The starting design is a nanobody against a DUF5076 domain-containing protein from Brevundimonas.

Target: MTAAALPIPEEITADGESVTELARVWWNGDVPAMVIRPALRDPALMGGVLAELAWNFSRAYAGSHGLDQEQALQGIVQGWQDAHRRAEGLKGTPLMPSVSVAKISGE

Starting nanobody: QVQLQESGGGLVQPGGSLRLSCAASGSNIKNYNVGWYRQPPGKQREWVATIDTGSGTEYADSVKGRFAISRDNAKNTVYLQMNDLKPEDTAVYYCNALSIYSESWGQGTQVTVSS

The two are predicted to dock like this:
Amino acid sequence: MTAAALPIPEEITADGESVTELARVWWNGDVPAMVIRPALRDPALMGGVLAELAWNFSRAYAGSHGLDQEQALQGIVQGWQDAHRRAEGLKGTPLMPSVSVAKISGE
Amino acid sequence: QVQLQESGGGLVQPGGSLRLSCAASGSNIKNYNVGWYRQPPGKQREWVATIDTGSGTEYADSVKGRFAISRDNAKNTVYLQMNDLKPEDTAVYYCNALSIYSESWGQGTQVTVSS
Repeated sequence: MTAAALPIPEEITADGESVTELARVWWNGDVPAMVIRPALRDPALMGGVLAELAWNFSRAYAGSHGLDQEQALQGIVQGWQDAHRRAEGLKGTPLMPSVSVAKISGE
Repeated sequence: QVQLQESGGGLVQPGGSLRLSCAASGSNIKNYNVGWYRQPPGKQREWVATIDTGSGTEYADSVKGRFAISRDNAKNTVYLQMNDLKPEDTAVYYCNALSIYSESWGQGTQVTVSS
């Protein structure tokens, strides 16, 4: 299965502000592959980014899949809870098969 | 989603050996923690052994030293070598593939240890 790269929003590619890409995530069979850059010094800010991703995906599911937005959000929350529960049940080693960490300083 | 199929079960005398296979399709078994479980007649399913994505292994006390779990990623298969089998090892054996995204079970294979 081939996936096209998602476009970068034009409003952040215009000059005027420094931006940093925090993550690229692909669905690769039954697991993700990702490159992450931990550029936000406060992990709580990253928590906010994750919450906004959940909200935006819930709206997108409503627009593209005909799902009720609140039910889609509930599904994302359930998936988060299930993942944590499953991680606790994994013996000894967290499953992290395809993660790379990019340099913080850009370029 | 990964699909799992067990094979290698059968009837064996006490002290005998069997090798169970858990063949995966639809995804790479290397991305999962794989476990063997068994359900003895009339009892609840119980954990037997696990091999994690780093090939670390763990065993239930009742099978330590007799059973060995292994992974062959080239064949997309996990094995359970069962030695010195005892009547209490009689059960349906299931393999399980677990990640934080999904859990899949095979259909089970019957192992019967009887004189």

Numbering is sequential along each chain, with no antibody scheme. All structures and binding effects here are computed predictions, not measurements.

The nanobody gathers its N-terminus and CDR1 around the target's Asp30, which accepts hydrogen bonds from Ser27, Tyr32 and the backbone of Gln1 and Val2. In CDR3, Leu98 and Ile100 lie against a target helix at Ala83, Arg86 and Ala87, while Tyr101 rests on the strand residues Trp27 and Pro32. The nanobody's Asn33 and Glu58 meet the loop after the helix, at Leu90 and Lys91 respectively.

## Mutant 1: position 101

Tyr101Phe ranks worse than the starting design, our first incumbent. The tyrosine lies against the target's Trp27 and Pro32, and although phenylalanine keeps the ring, the mutant cannot be placed confidently. The hydroxyl may matter, but the contacts do not show why.

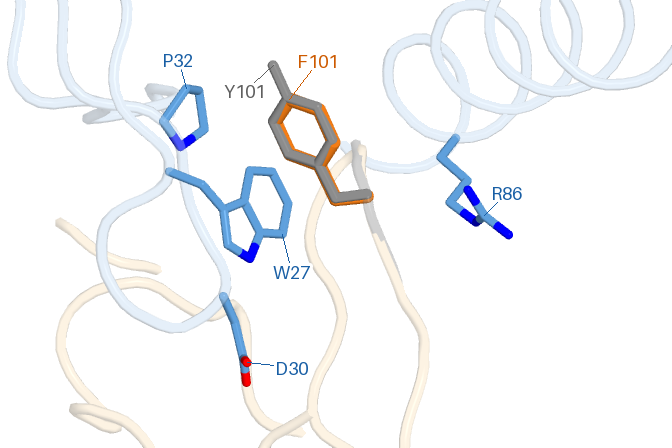
Tyr101Phe beside Trp27, Pro32 and Arg86, with the old side chain gray, the new one orange and the target's residues blue. Throughout, dashed lines are the polar contacts of just the one model drawn; a bond that most other predictions lack is treated as absent in the text.

## Mutant 2: positions 32 and 102

Tyr32Ile with Ser102Ala is expected to hurt, and the binding mode becomes uncertain. Isoleucine cannot replace the tyrosine's hydrogen bond to the target's Asp30, whereas Ser102 only grazes its Arg86. That makes position 32 the likelier cause, though the pair is not separated.

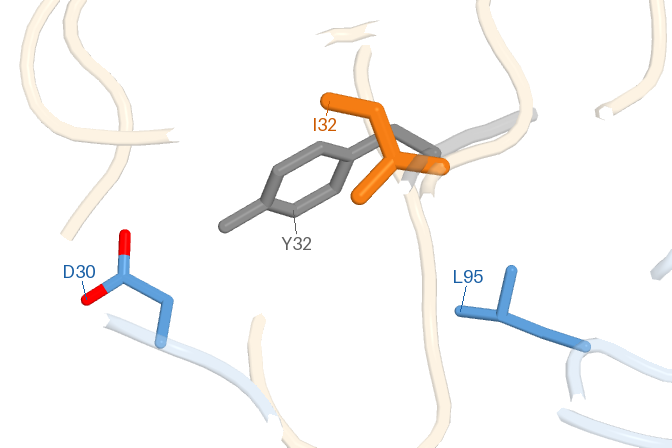
Tyr32Ile, overlaid on the earlier design's pose, near the target's Asp30 and Leu95.

## Mutant 3: positions 31 and 58

Asn31Met and Glu58Tyr together rank worse. The original residues lean on the target's Val31 and Lys91 respectively. Both replacements are larger and less polar, but without a reliable pose I cannot say which is unwelcome.

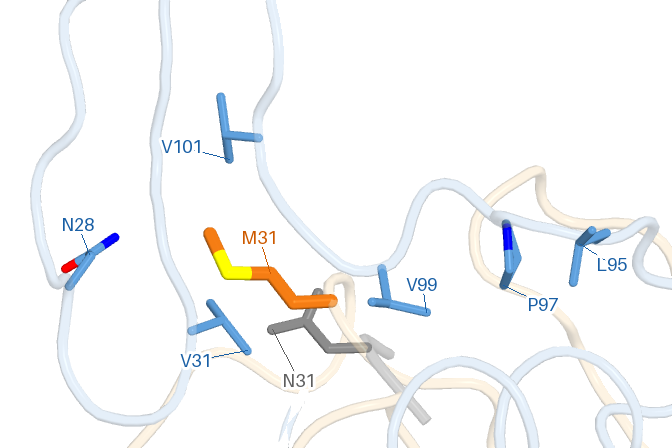
Asn31Met near the target's Asn28, Val31 and Leu95.

## Mutant 4: position 99

Ser99Asp, in CDR3, is expected to hurt. The serine hardly reaches the target's Arg86, yet the mutant has no dependable placement. An added carboxylate might sit badly near the target's Asp30, though the contacts do not establish this.

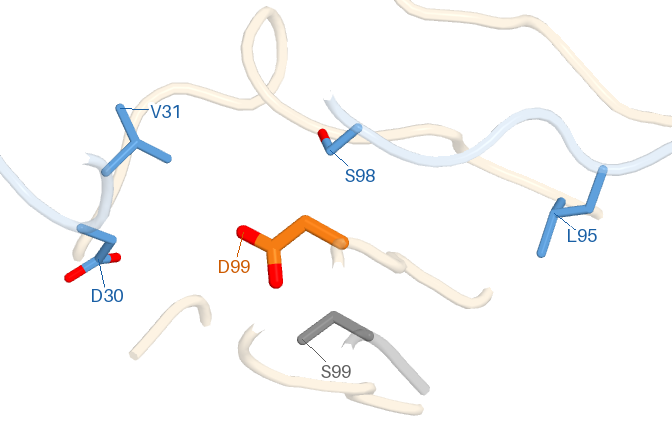
Ser99Asp near the target's Asp30, Val31 and Leu95.

## Mutant 5: positions 52 and 98

Combining Asp52Glu with Leu98Trp gives a mutant that ranks worse and docks uncertainly. Asp52 only brushes the target's Lys91 and Thr93, while Leu98 fits against its Arg86 and Leu90. An indole may not suit the leucine's site, but the longer acid could also contribute.

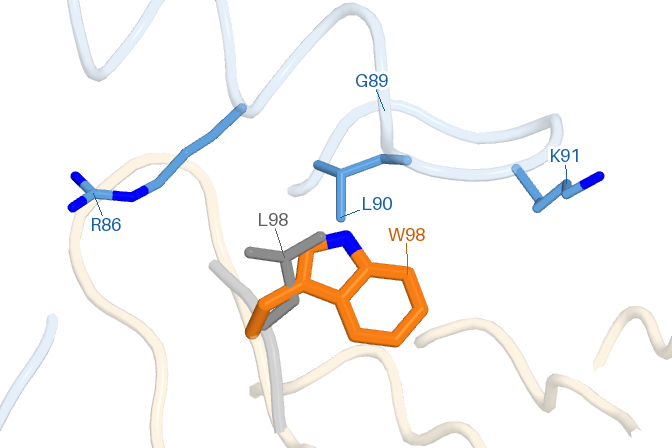
Leu98Trp, overlaid on the earlier design's pose, beside the target's Arg86, Gly89 and Leu90.

## Mutant 6: positions 26 and 98

Gly26Lys with Leu98Tyr ranks worse. Lysine might seem a natural partner for the target's Asp30, which Gly26 just reaches, but no trustworthy pose emerges. Losing glycine's backbone freedom or putting a ring against the target's Arg86 and Leu90 could be responsible.

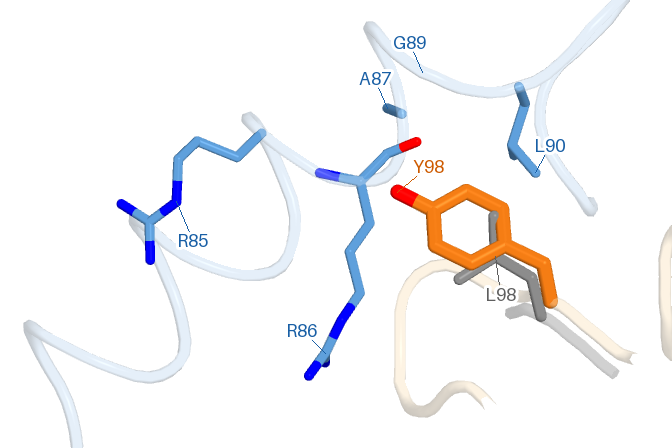
Leu98Tyr beside the target's Arg86, Ala87 and Leu90.

## Mutant 7: positions 58 and 101

Glu58Lys plus Tyr101Phe is expected to hurt, again leaving the pose unresolved. Position 58 now carries a positive charge where glutamate met the target's Lys91. Since Tyr101Phe ranks worse alone, this says little about the charge reversal.

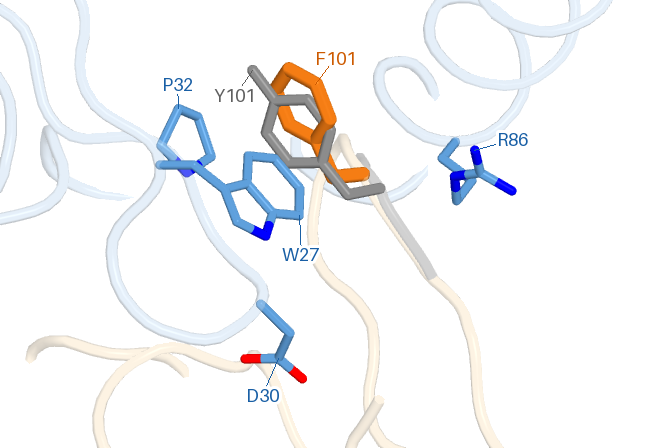
Tyr101Phe near the target's Trp27, Asp30 and Pro32.

## Mutant 8: position 33

Asn33Glu ranks better and becomes the incumbent. Asparagine simply rests on the target's Leu90. Glutamate keeps that contact, extends to Lys91, and hydrogen-bonds to the backbone of Lys91 and Gly92. Its extra methylene probably brings the carboxylate within reach of the loop's amide groups, so the gain seems to come from recognizing the main chain.

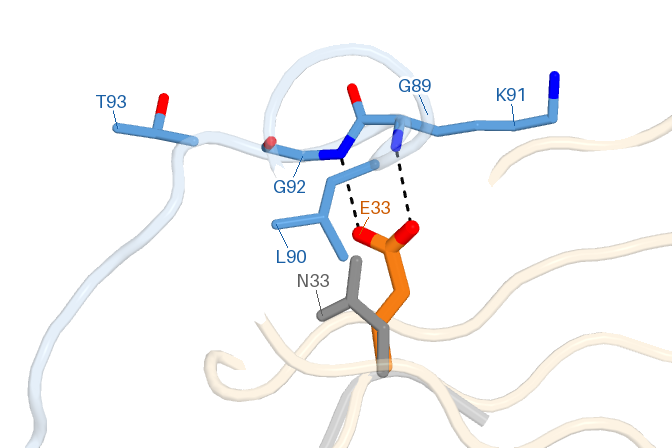
Asn33Glu against the target's Leu90, Lys91 and Gly92.

## Mutant 9: positions 32 and 98

Tyr32Arg with Leu98Tyr ranks worse than the new incumbent. Arg32 forms a salt bridge with the target's Asp30, which the tyrosine now only skims. Tyr98 keeps the leucine's contacts with Arg86 and Leu90, adds Gly89, and hydrogen-bonds to the Arg86 backbone. These apparent gains do not explain the result.

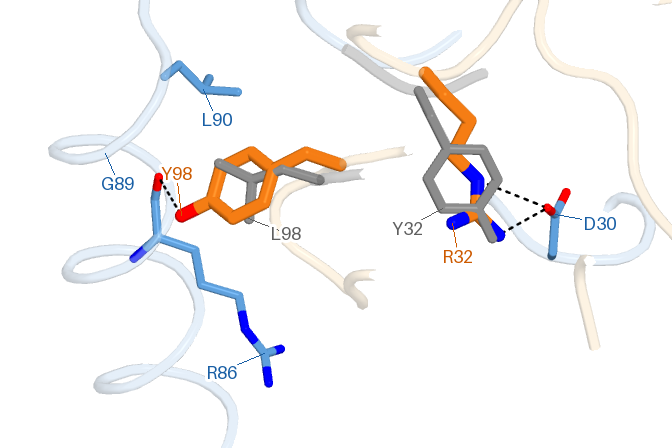
Leu98Tyr and Tyr32Arg with the target's Asp30, Arg86, Gly89 and Leu90.

## Mutant 10: positions 100 and 102

Ile100Trp and Ser102Phe together are expected to help, and both are carried forward. Trp100 retains the backbone hydrogen bond to the target's Arg86 and spreads from Ala83 and Ala87 onto His84. The small alanines plausibly leave room for a broad ring on the helix. Phe102 reaches the target's Trp27 and Asp30, where serine only grazed Arg86, and the nanobody's Tyr32 settles against Asp30. Either ring could supply the benefit.

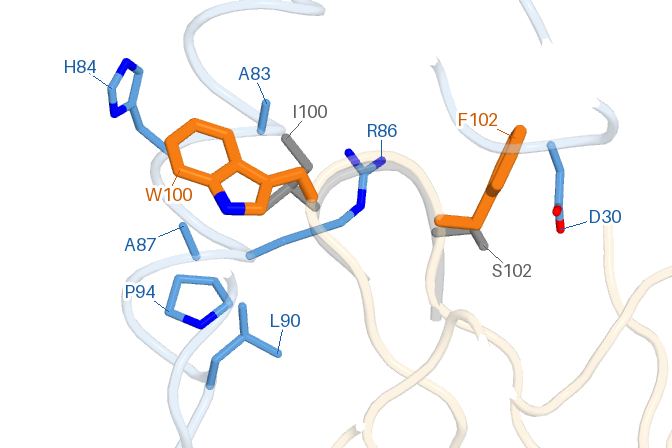
Ile100Trp and Ser102Phe with the target's Asp30, Ala83, His84, Arg86 and Ala87.

## Mutant 11: position 33

Glu33His ranks far worse. Histidine touches the target's Leu90, Thr93 and Leu95 but gives up the hydrogen bonds to the Lys91 and Gly92 backbone. The pose shifts, and the nanobody's Thr50 leaves Lys91. This supports the idea that the glutamate anchors this loop.

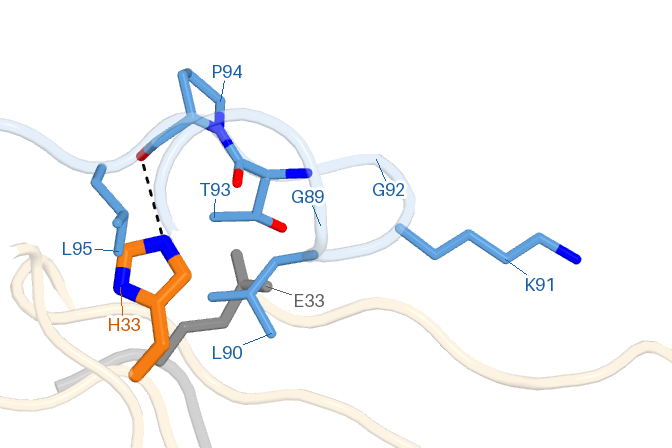
Glu33His beside the target's loop from Leu90 to Leu95.

## Mutant 12: positions 58 and 99

Glu58Asn with Ser99Thr ranks about the same, so the incumbent stays. Asn58 remains marginal to the target's Lys91, as the glutamate now is, and Thr99 adds only a glancing contact with Val31 to that with Arg86. The nanobody's Tyr101 loses a backbone hydrogen bond to Arg86, with no evident net cost.

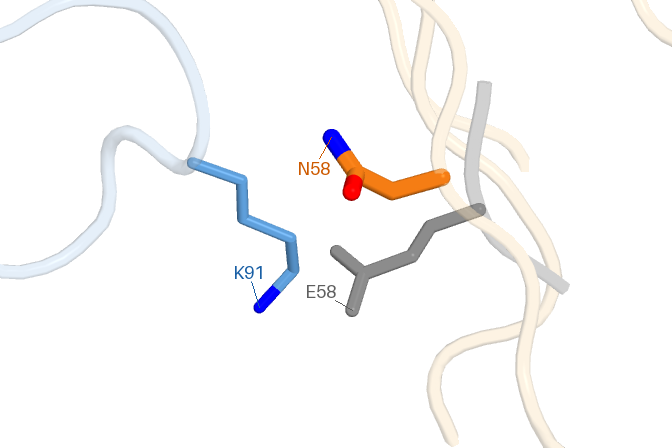
Glu58Asn near the target's Lys91.

## Mutant 13: positions 32 and 99

Tyr32Ile paired with Ser99Asp is expected to hurt badly, and no confident pose remains. The pair removes the tyrosine that hydrogen-bonds to and lies against the target's Asp30, and adds an acid that already ranks worse alone. The improved background evidently cannot absorb them together.

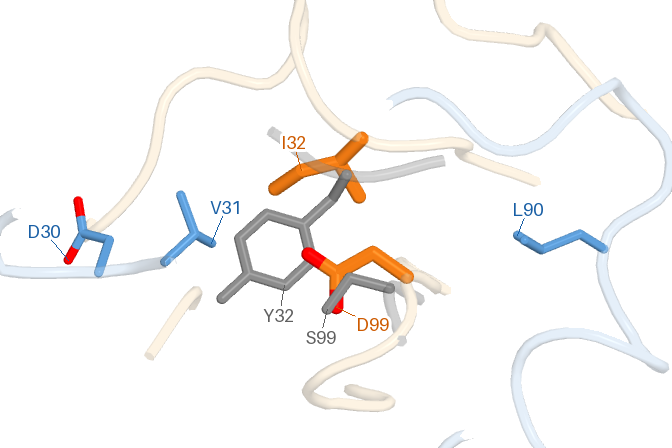
Ser99Asp and Tyr32Ile near the target's Asp30, Val31 and Leu90.

## Mutant 14: positions 27 and 98

Ser27Asn with Leu98Phe ranks far worse and cannot be docked reliably. The substitutions replace a compact hydrogen-bond donor to the target's Asp30 and the leucine seated on its Arg86, Gly89 and Leu90. Every aromatic tried at 98 has come in a poorer mutant, though never on its own.

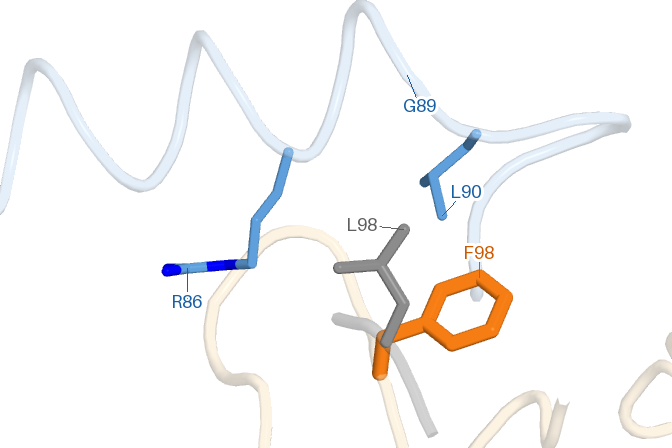
Leu98Phe beside the target's Arg86, Gly89 and Leu90.

## Mutant 15: positions 58 and 99

Glu58Gln with Ser99Asn is expected to help, giving a new incumbent. Gln58 lies along the target's Lys91 and hydrogen-bonds to its backbone, perhaps because the amide can donate, unlike glutamate, and reaches farther than asparagine. Asn99 only skims the target's Val31, Arg86 and Leu90. Around the target's Asp30, Asn31 gains a hydrogen bond while Tyr32 and Phe102 lose their hold. Gln58 offers the clearer explanation, but is not tested alone.

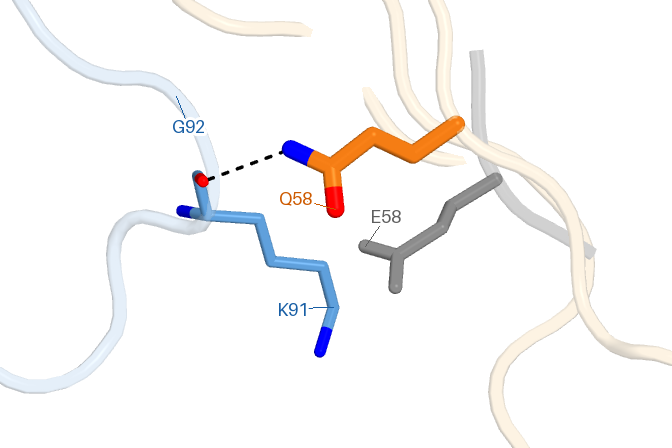
Glu58Gln beside the target's Lys91 and Gly92.

## Mutant 16: positions 53 and 102

Thr53Tyr together with Phe102Trp ranks better, and both enter the incumbent. Where threonine hardly meets the target, Tyr53 covers Pro94, Leu95, Met96 and Pro97, a nonpolar stretch well suited to a ring. Trp102 turns a faint contact with the target's Asp30 into packing and a hydrogen bond to its backbone, something phenylalanine's ring cannot donate. The nanobody's Gln1 regains its backbone bond to Asp30 and Asn99 meets Met96, while Asn31 loses its bond to Asp30.

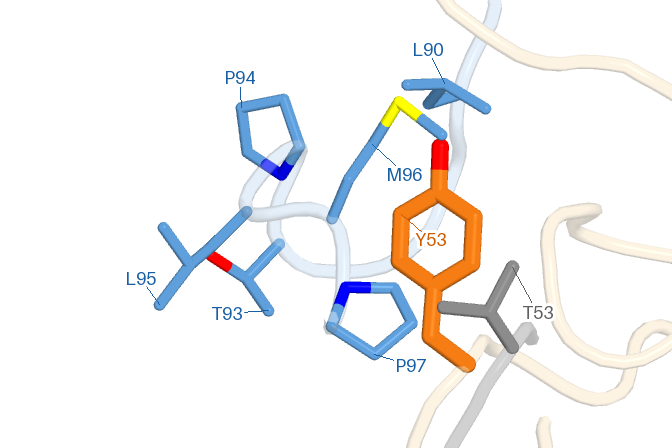
Thr53Tyr against the target's Pro94, Leu95, Met96 and Pro97.

## Mutant 17: positions 53 and 58

Tyr53Thr plus Gln58Asn is expected to hurt. Threonine keeps only Pro97 of the target's nonpolar stretch, and asparagine loses the hydrogen bond to the Lys91 backbone, scarcely reaching that residue. Both side chains appear too short, although their costs cannot be separated.

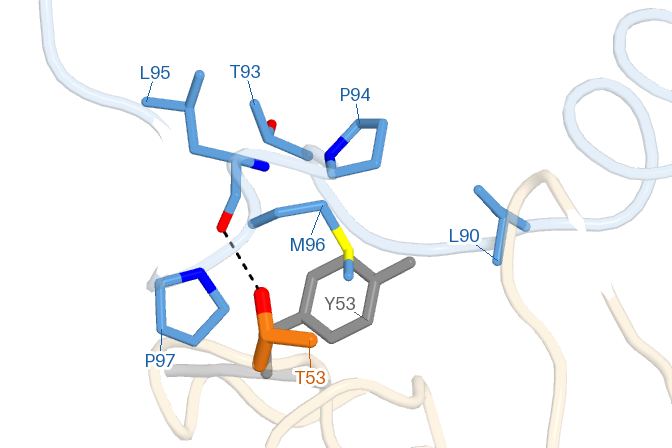
Tyr53Thr near the target's Pro94, Leu95, Met96 and Pro97.

## Mutant 18: positions 50 and 98

Thr50Trp with Leu98Glu ranks far worse. Despite its size, Trp50 only brushes the target's Leu90 and Lys91, losing the threonine's snug contact with Lys91. Glu98 keeps Leu90 but lets go of Arg86 and Gly89, forming no salt bridge with the arginine. The likely cost is poorer packing, perhaps with an uncompensated charge.

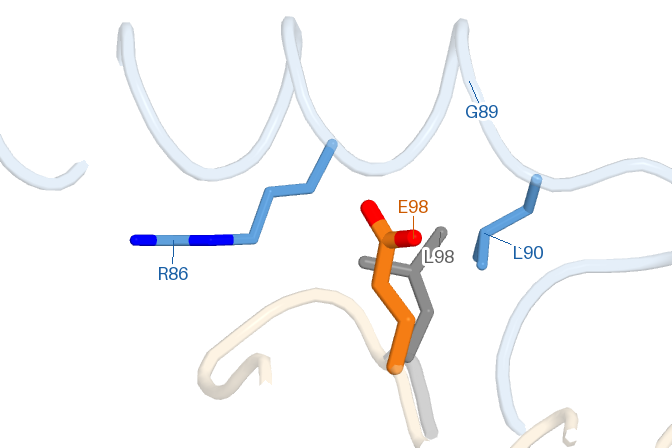
Leu98Glu beside the target's Arg86, Gly89 and Leu90.

## What the target favors

The best design is mutant 16, which ranks far better than the start and has a confidently predicted interface. It carries Asn33Glu, Thr53Tyr, Glu58Gln, Ser99Asn, Ile100Trp and Ser102Trp.

Final nanobody: QVQLQESGGGLVQPGGSLRLSCAASGSNIKNYEVGWYRQPPGKQREWVATIDYGSGTQYADSVKGRFAISRDNAKNTVYLQMNDLKPEDTAVYYCNALNWYWESWGQGTQVTVSS

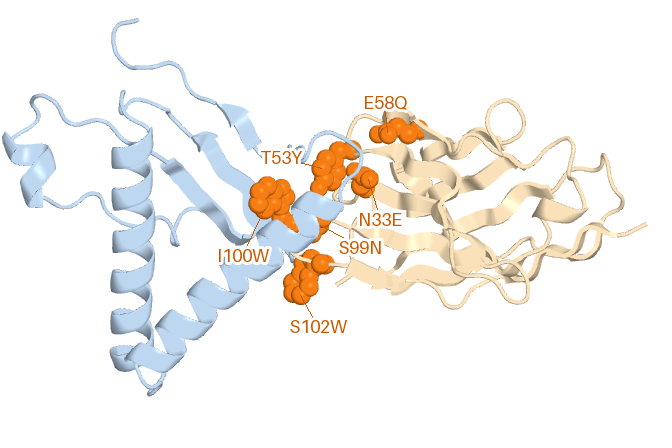
The final complex, with the target pale blue, the nanobody pale orange and side chains that differ from the start as orange spheres.

The predictions favor polar side chains long enough to reach the target's backbone at Lys91 and Gly92. Glutamate at nanobody position 33 has the firmest support, from single substitutions, and glutamine suits position 58. They also favor broad rings on the target's exposed surfaces: Tyr53 on Pro94 to Pro97, Trp100 on the helix at Ala83, His84 and Ala87, and Trp102 at Asp30, though these all arrive in paired substitutions. The nanobody's Tyr101 is best kept against Trp27 and Pro32, as are Ser27 and Tyr32, which both hydrogen-bond to the target's Asp30 in the final model. Position 98 appears to prefer leucine against the target's Arg86, Gly89 and Leu90, and position 99 a small, neutral, polar residue.

The predictions argue against histidine at 33, aspartate at 99 and phenylalanine at 101. Less certainly, since they appear only in pairs, they disfavor a ring or an acid at 98, tryptophan at 50, and replacing the nanobody's Ser27 or Tyr32.